# Side-chain swaps in a minibinder against a Spirosoma PqqD family protein

The binder covers a surface of the Spirosoma PqqD family protein formed by several strands and an adjoining stretch of short helices and loops, where exposed hydrophobic side chains lie among charged ones. All structures and binding outcomes here are computed, not measured.

Target sequence: MIVNQYIISPAIVCENFDNEVIIVNMSRGHYYSLRDASFTIWQGLAAGLSPENLLAYLTTTYTVEENALHQPLRYFLDQLAMEGLIIEGTPAQVDTLPAPENRQAFTSPTLEIYTDMADLLALDPIHDVSPVEGWPIKK

Starting binder, with three helices and 94 residues: MEEEEFFTKEEVFEFLEEYKENIKEYRKLLKKYEDDPEIRKKLKVLIVNMLWIIHRPLRSSSPFLSESEVDELYEEYEDLEDQVEELFKEVKNQ

Folding the sequences together gives this model.
């Protein structure tokens, strides 16, 4: 049972790419790249789906039983909330989103937290901004 | 009136030049690492960050700028925003 209602935190920025969303949390200097089920969940949250409607939407998108979705979805929403990417709030009351013609294989969503560019992404990025020396490679 | 912390006129122009140099560097890195998805992910992150921060110096400097100076800097920062959006379009098509 997913009891909290969520909205995307106004303190983060994100942009969609073809098959991924890039999220930057400037207050923490963290960034995230969401793909597959994580991307789908984020798009649903951004569009205003409640957790209950998001659960239903995932069953139209992926070959997975609803009972198998509850814990992975709850866990992932908890990870997003712990990172401050979503906060408690009333979503826009969207019931569903367009589903793909063919359902895809489901892989449980996880949140990978990237911190290797924290000094470049912190809330005050203006001080002494230089071209990246020793350009960050995966941490 | 209690004064807020603001960027000076000189600081705003310094940020403008720093952003221009950052955009040039991002273009170089996009070309150099065209086939490296991990580095391109980091460049996406930096470009997304730039879209958000690019107007902050101008918004935080208004007491020190005349109306004509604000108009001039606004055009400069809009040009930078256009360049960042061009970079964004470039990385979106991978």
């Amino acid at each position: 049972m997913i009891v909290n209602q969520y909205i995307i935190s106004p303190a983060i920025v994100c942009e969609n790419f073809d098959n991924e969303v890039i999220i930057v949390n400037m207050s923490r200097g963290h960034y995230y790249s969401l793909r597959d089920a994580s991307f789908t969940i984020w798009q649903g949250l951004a569009a205003g789906l409640s957790p209950e409607n998001l659960l239903a939407y995932l069953t139209t998108t992926y070959t997975v039983e609803e009972n198998a979705l509850h814990q992975p979805l709850r866990y992932f929403l908890d990870q997003l909330a712990m990172e401050g990417l979503i906060i408690e709030g009333t979503p826009a009351q969207v019931d569903t989103l367009p589903a793909p013609e063919n359902r895809q294989a489901f892989t449980s969503p996880t949140l990978e937290i990237y911190t290797d560019m924290a000094d470049l992404l912190a809330l005050d990025p203006i001080h002494d901004v230089s071209p990246v020396e020793g350009w960050p490679i995966k941490k | 009136m209690e004064e807020e912390e603001f960027f000076t006129k000189e600081e705003v122009f310094e940020f403008l030049e720093e952003y221009k140099e950052n955009i040039k560097e991002y273009r170089k890195l996009l070309k150099k690492y065209e086939d490296d998805p991990e580095i391109r992910k980091k460049l996406k992150v930096l470009i997304v960050n730039m879209l958000w921060i690019i107007h902050r110096p101008l918004r935080s400097s208004s007491p020190f700028l005349s109306e004509s100076e604000v108009d001039e800097l606004y055009e400069e920062y809009e040009d930078l925003e256009d360049q960042v959006e061009e970079l964004f379009k470039e990385v979106k098509n991978q």

Each design is built from and compared with the best one so far, called the working design. Residues belong to the binder unless assigned to the target.

## 1. Asn49Leu/Ser60Leu/Glu76Gln

Asn49, in helix 2, rests against target Met26 and Leu121. Loop residue Ser60 and helix 3 residue Glu76 make no lasting contact. Scored against the target, the variant shows a predicted gain in affinity and becomes the working design.

Leu49 adds target Val24, while the other new residues stay off the interface. Leucine plausibly suits this greasy patch better than a polar amide, although its contribution is not isolated.

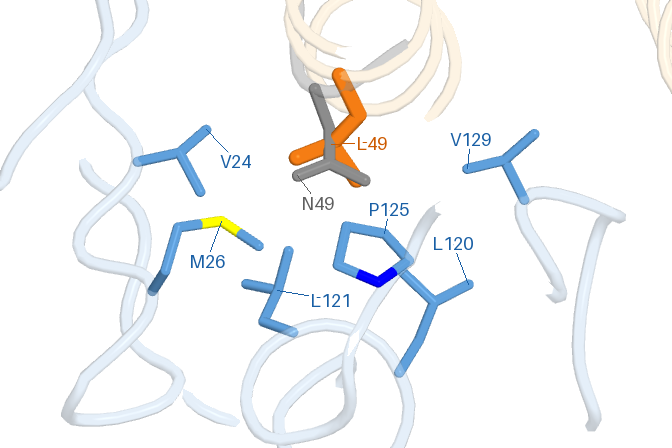
Asn49Leu near target Val24, Met26 and Leu121, with the old side chain gray, the new one orange and target residues blue. Throughout, dashed lines are the polar contacts of just the one model drawn; only those that persist from model to model count as bonds in the text.

## 2. Tyr33Ile/Asp36Pro

Neither loop residue engages the target. The predicted effect on binding is negative, and the swaps are dropped.

The replacements also make no contact, yet the binder repositions. Contacts do not explain the loss, though proline may constrain the loop.

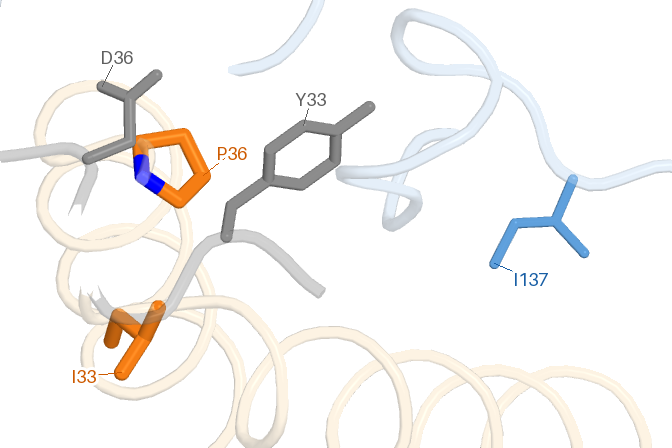
Tyr33Ile/Asp36Pro, shown with target Ile137.

## 3. Glu25Gly/Leu46Phe/Ile47Lys

Leu46, in helix 2, touches target Met117 and Trp135; its neighbor Ile47 and Glu25 in helix 1 have no steady partner. Calculations indicate that these swaps disfavor complex formation, so none is kept.

Phe46 adds target Leu120 and Lys47 reaches target Phe17, but Val91 and Lys92 leave that ring. The rearrangement, or glycine destabilizing helix 1, may outweigh the gains.

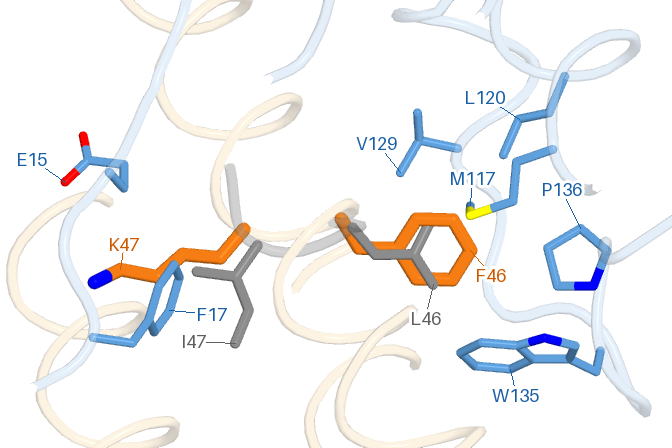
Leu46Phe/Ile47Lys near target Phe17, Met117, Leu120 and Trp135.

## 4. Phe7Leu/Val45Ile/Phe88Tyr

Loop residue Phe7 grazes target Ile126. Val45, in helix 2, meets target Tyr31 and Met117, and Phe88, in helix 3, meets target Glu15 and Phe17. With these swaps, the modeled interaction is severely undermined, and the working design stands.

Leu7 loses contact, Ile45 adds target Ile22, and Tyr88 hydrogen-bonds to target Glu15. However, Val48 loses target Val13, Cys14 and Val24, suggesting that added bulk unseats helix 2.

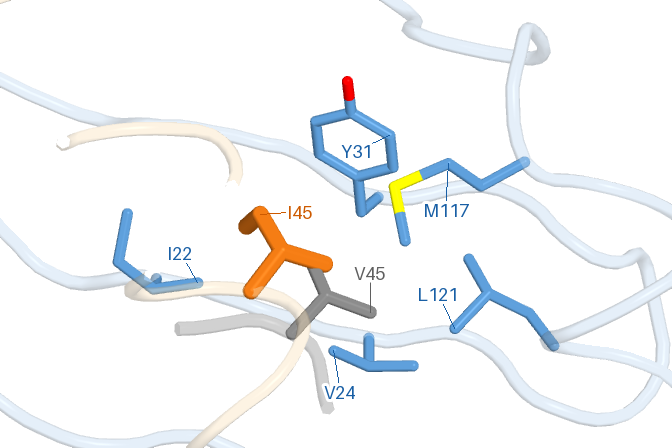
Val45Ile among target Ile22, Tyr31 and Met117.

## 5. Ile39Val/Pro57Gly/Asn93Met

Ile39, in helix 2, leans on target Trp135. In the loops, Pro57 has no steady partner and Asn93 brushes target Asp18. The variant shows a large predicted loss in affinity and is discarded.

Val39 and Met93 lose contact, Gly57 just reaches target Trp135, and helix 3 partly releases target Phe17. Replacing rigid proline with flexible glycine may loosen the fold.

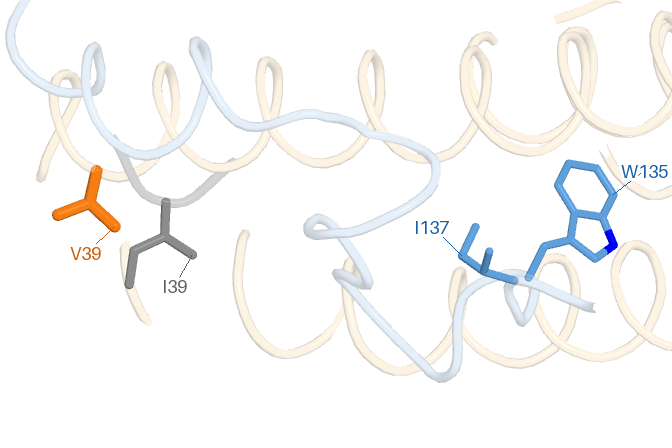
Ile39Val near target Trp135 and Ile137.

## 6. Ile39Val/Lys42Tyr/Ile47Val

In helix 2, Lys42 forms a salt bridge with target Asp116 and lies along target Met117 and Trp135. Ile39 also touches that tryptophan, while Ile47 is free. The computed effect on binding is negative, and the swaps are not retained.

Neither valine makes contact, and Tyr42 meets only target Leu120. Losing the charge pair is a likely cost.

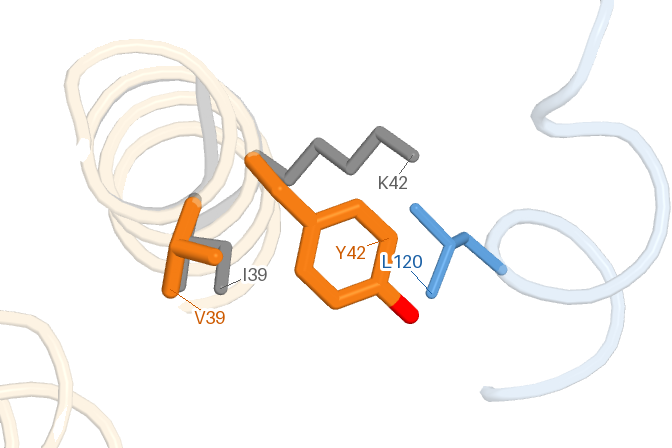
Lys42Tyr/Ile39Val with target Leu120, the old binder overlaid on the new pose.

## 7. Ile53Val/Lys92Gln

Ile53, in helix 2, contacts target Val129, and Lys92, in helix 3, lies against target Phe17. Calculations indicate that the pair disfavors complex formation, so the working design is unchanged.

Val53 loses its partner, whereas Gln92 keeps target Phe17 and adds Asp18. Reduced packing or the loss of positive charge near an acidic target loop could be responsible.

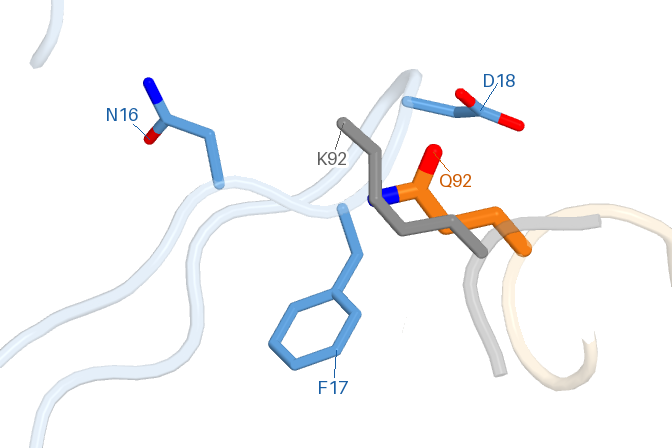
Lys92Gln beside target Asn16, Phe17 and Asp18.

## 8. Ile53Val/Pro57Asp

Ile53 touches target Val129, and Pro57 lies in the following loop without a steady partner. Once both are swapped, the predicted interaction is greatly weakened, and the design is set aside.

Val53 moves to target Ile126 and His127, and Asp57 hydrogen-bonds to that histidine. Both replacements of Pro57 so far accompany large losses, hinting that proline shapes this loop.

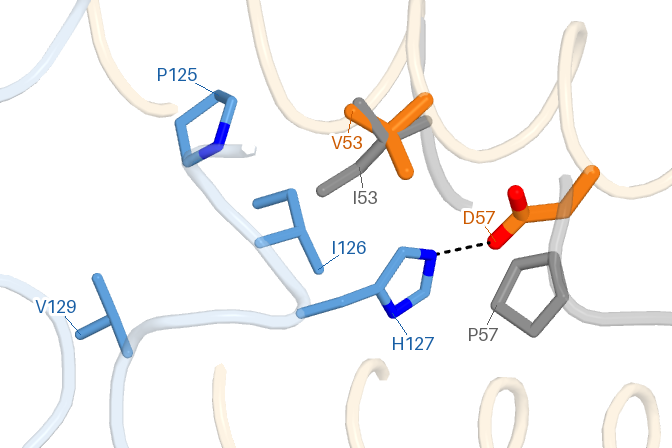
Ile53Val/Pro57Asp near target Ile126, His127 and Val129.

## 9. Phe7Val/Lys41Asp/Ile53Ser

Lys41, in helix 2, lies against target Tyr31 and Tyr114 and hydrogen-bonds to the latter. Phe7 skims target Ile126, and Ile53 meets target Val129. The variant shows a steep drop in predicted affinity and is not kept.

The binder docks differently, with Asp41 paired to target Arg35, Ser53 against target Trp135 and Val7 detached. The new salt bridge apparently cannot replace the lost packing.

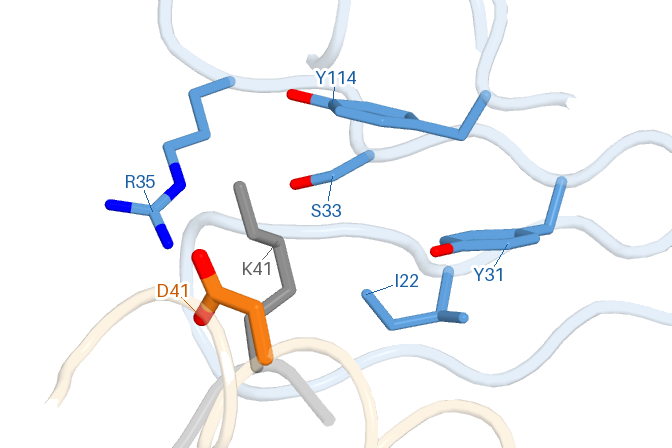
Lys41Asp near target Tyr31, Arg35 and Tyr114.

## 10. Leu46Val/Leu49Tyr/Lys92Ser

Leu46 touches target Met117 and Trp135, Leu49 sits among target Val24, Met26 and Leu121, and Lys92 meets target Phe17. The predicted effect on binding is negative, and the swaps are abandoned.

Val46 loses target Met117, Tyr49 loses target Val24, and Ser92 only skims target Phe17 and Asp18. Thinner hydrophobic packing is the likely cause.

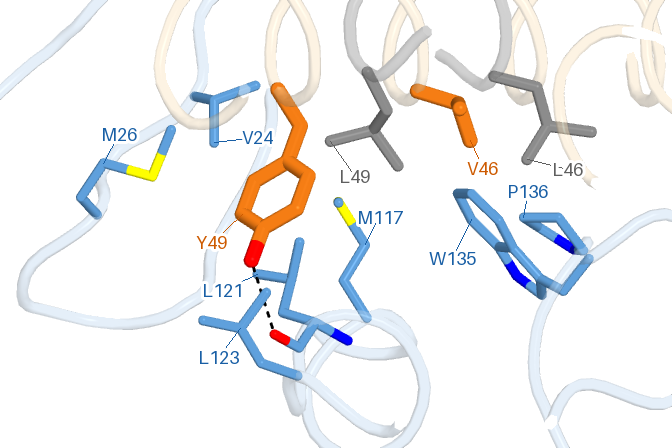
Leu49Tyr/Leu46Val near target Val24, Met26, Met117, Leu121 and Trp135.

## 11. Leu29Glu/Lys92Tyr

Leu29, in helix 1, rests on target Trp135, and Lys92 on target Phe17. Calculations indicate that the swaps strongly disfavor complex formation, so neither is carried forward.

Tyr92 keeps its partner, but Glu29 disengages and Val48 loses target Val24. Glutamate is probably a poor substitute for leucine beside the tryptophan ring.

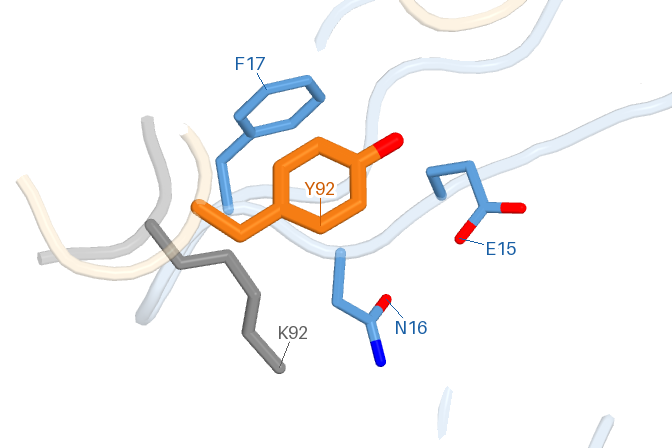
Lys92Tyr near target Glu15, Asn16 and Phe17, the old binder overlaid on the new pose.

## 12. Phe15Tyr/Ile39Val/Ile53Val

Phe15, in helix 1, contacts target Ile126, while Ile39 and Ile53 meet target Trp135 and Val129, respectively. After these swaps, the modeled interaction is roughly preserved, and the working design stays.

Tyr15 adds a hydrogen bond to target His127, Val39 loses contact, and Val53 moves to target Pro125. Either the changes offset one another or the valines cost little, which cautions against blaming them for earlier losses.

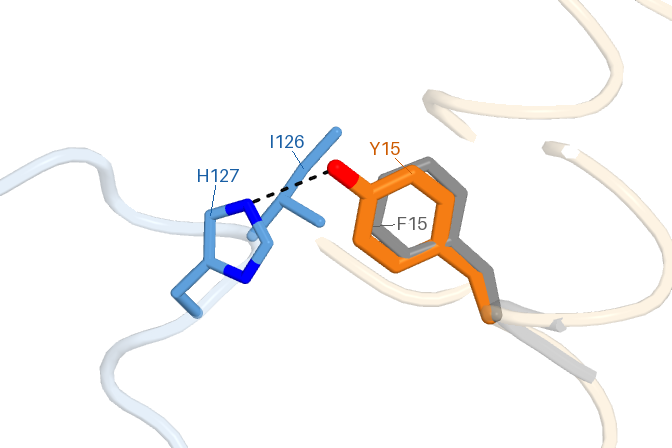
Phe15Tyr beside target Ile126 and His127.

## 13. Lys42Arg/Ile47Met/Leu49Ala

Lys42 pairs with target Asp116, Ile47 has no partner, and Leu49 covers target Val24, Met26 and Leu121. The variant shows essentially no change in predicted affinity and is not adopted.

Arg42 keeps the salt bridge and hydrogen-bonds to the backbone of target Pro136, while Met47 reaches target Phe17. These gains may compensate for Ala49, which scarcely reaches its patch.

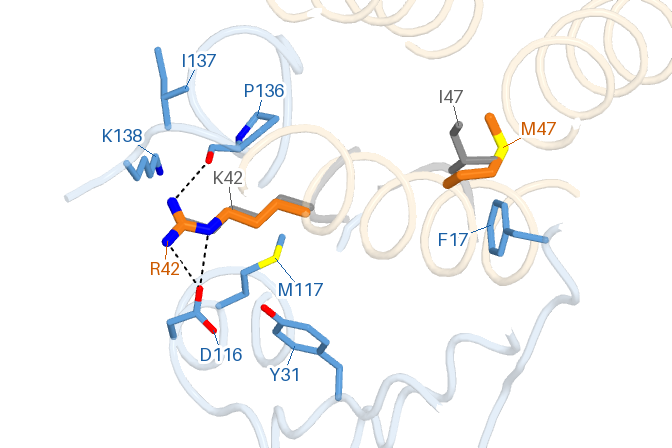
Lys42Arg/Ile47Met near target Phe17, Asp116, Met117 and Pro136.

## 14. Tyr26Met/Lys44Ala/Leu49Glu

Tyr26, in helix 1, grazes target Val129. Lys44, in helix 2, lies against target Phe17 and Ile22 and pairs with target Glu20, close to the like-charged target Arg35. Leu49 occupies its hydrophobic patch. The computed effect on binding is strongly negative, and the swaps are dropped.

The binder cannot be placed reliably, so new contacts are unknown. Removing a salt bridge while putting a charge into a nonpolar patch is a plausible cause.

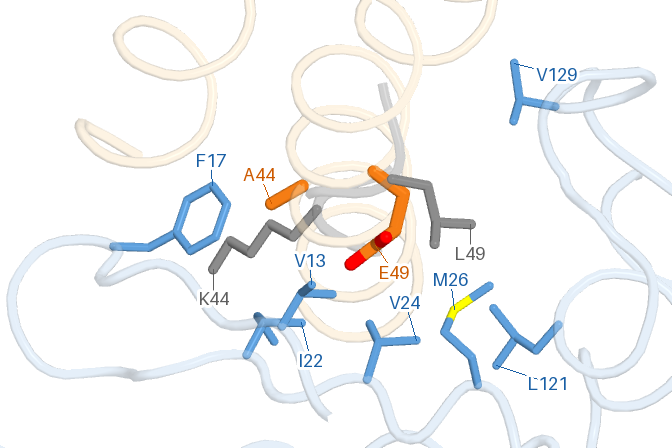
Leu49Glu/Lys44Ala near target Phe17, Ile22, Val24, Met26 and Leu121, the variant overlaid on the earlier pose.

## 15. Lys42Asn/Leu43Met/Phe88Leu

Lys42 pairs with target Asp116, neighboring Leu43 touches target Trp135, and Phe88 meets target Glu15 and Phe17. Calculations indicate that this set heavily disfavors complex formation, and it is discarded.

Leu88 keeps its partners, but Met43 disengages and Asn42 meets only target Leu120. Val45 and Leu46 also leave target Met117. As in design 6, losing the salt bridge may help displace helix 2.

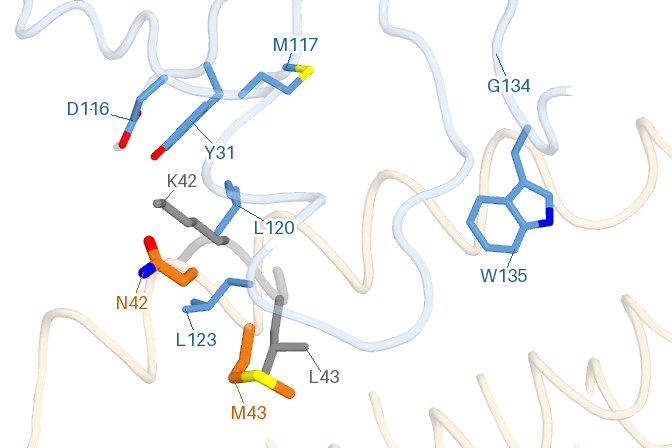
Lys42Asn/Leu43Met near target Asp116, Met117, Leu120 and Trp135.

## 16. Tyr19Phe/Lys92Asp/Asn93Val

Tyr19, in helix 1, brushes target Ile126, Lys92 touches target Phe17, and Asn93 skims target Asp18. With these swaps, the predicted interaction is sharply weakened, leaving the working design in place.

Phe19 meets target Trp135, Val93 loses contact, and Asp92 hydrogen-bonds to the backbone of target Asp18. Repulsion between the aspartates may contribute, as may Lys42 and Val45 leaving target Met117.

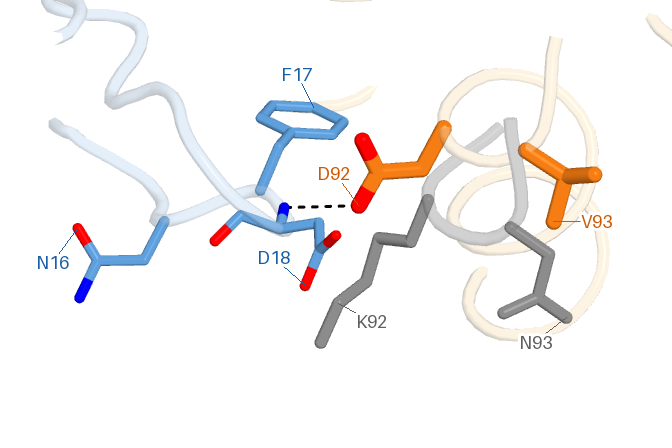
Lys92Asp/Asn93Val beside target Asn16, Phe17 and Asp18.

## 17. Val48Thr/Trp52Tyr

In helix 2, Val48 nestles among target Val13, Cys14, Glu15, Phe17, Ile22 and Val24, and Trp52 covers target Val13, Met26 and Pro125. The variant shows a predicted loss in affinity and is not kept.

Thr48 retains only target Val13, Cys14 and Glu15, and Tyr52 loses target Pro125. Threonine resembles valine in shape, but its hydroxyl probably suits this largely nonpolar site poorly.

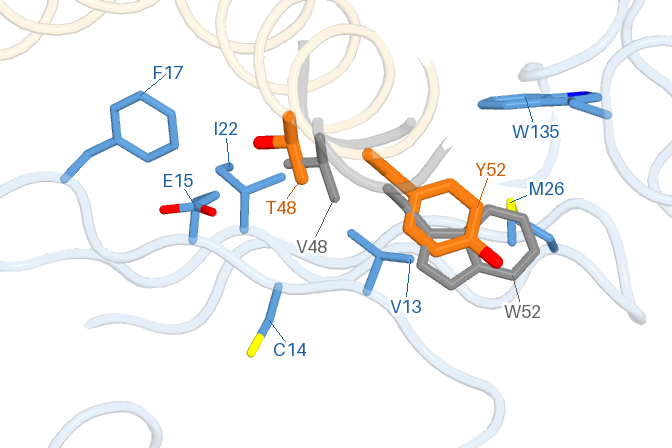
Val48Thr/Trp52Tyr near target Val13, Cys14, Glu15, Phe17, Ile22 and Met26.

## 18. Lys41Arg/Trp52Tyr

Lys41 contacts target Tyr31 and hydrogen-bonds to target Tyr114, while Trp52 covers target Val13, Met26 and Pro125. The predicted effect on binding is positive, and this becomes the working design.

Arg41 keeps both tyrosines and the hydrogen bond and adds target Ser33, while Tyr52 again loses target Pro125. The binder resettles, bringing Phe6 and Phe7 onto target Ile137, although Val48 and Leu49 give up some packing. Arginine's flat, charged end may suit the aromatic rings, but neither swap is tested alone. The result also points to Val48Thr as the likelier liability in design 17.

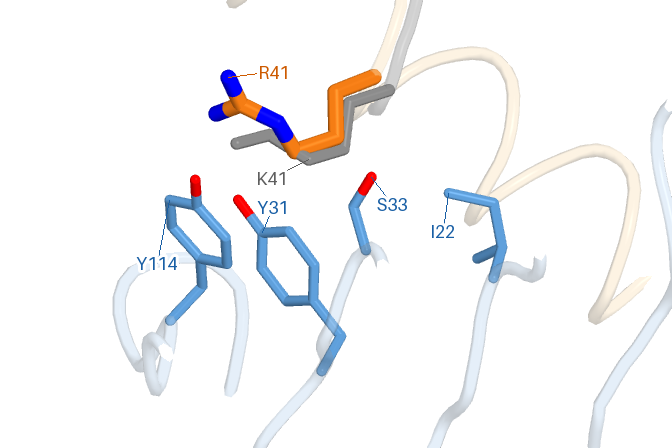
Lys41Arg near target Tyr31, Ser33 and Tyr114, the old binder overlaid on the new pose.

## The final design

Design 18 is the best overall, carrying Lys41Arg/Asn49Leu/Trp52Tyr/Ser60Leu/Glu76Gln. It is predicted to bind far better than the starting design, with a confidently modeled interface.

Final sequence: MEEEEFFTKEEVFEFLEEYKENIKEYRKLLKKYEDDPEIRRKLKVLIVLMLYIIHRPLRLSSPFLSESEVDELYEQYEDLEDQVEELFKEVKNQ

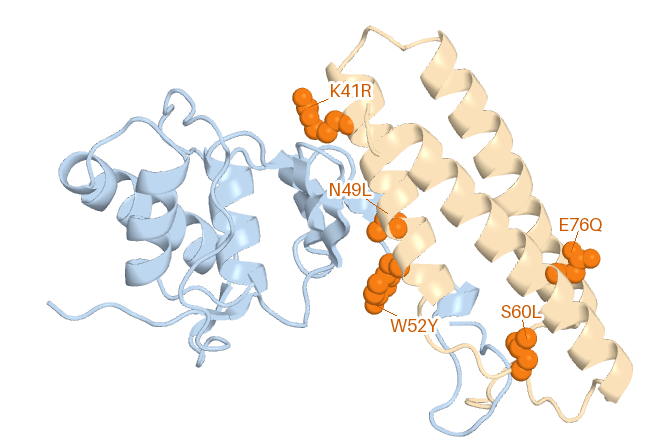
The final complex, with the target pale blue, the binder pale orange and side chains that differ from the start as orange spheres.

## What this target wants from a binder

The predictions favor a central helix with a nonpolar face, though grouped swaps make each preference an inference. Val45 and Leu46 cover target Met117, Val48 sits against target Phe17 and Ile22, and Leu49 meets target Val24 and Leu121. An aromatic residue at 52 covers target Val13 and Met26.

Long, positively charged side chains are favored alongside this face: arginine at 41 by target Tyr31 and Tyr114, lysine or arginine at 42 by target Asp116, and lysine at 44 by target Glu20. At the edges, Phe88, Val91 and Lys92 enclose target Phe17, and Phe15 and Tyr19 cover target Ile126. Phe6, Phe7 and Leu60 engage the target's tail around Trp135.

The predictions argue against polar residues at 48, acidic ones at 29, 41 or 49, removing the positive charge at 42 or 92, and replacing Pro57. New hydrogen bonds or salt bridges appear to offer little when they come at the expense of the central packing.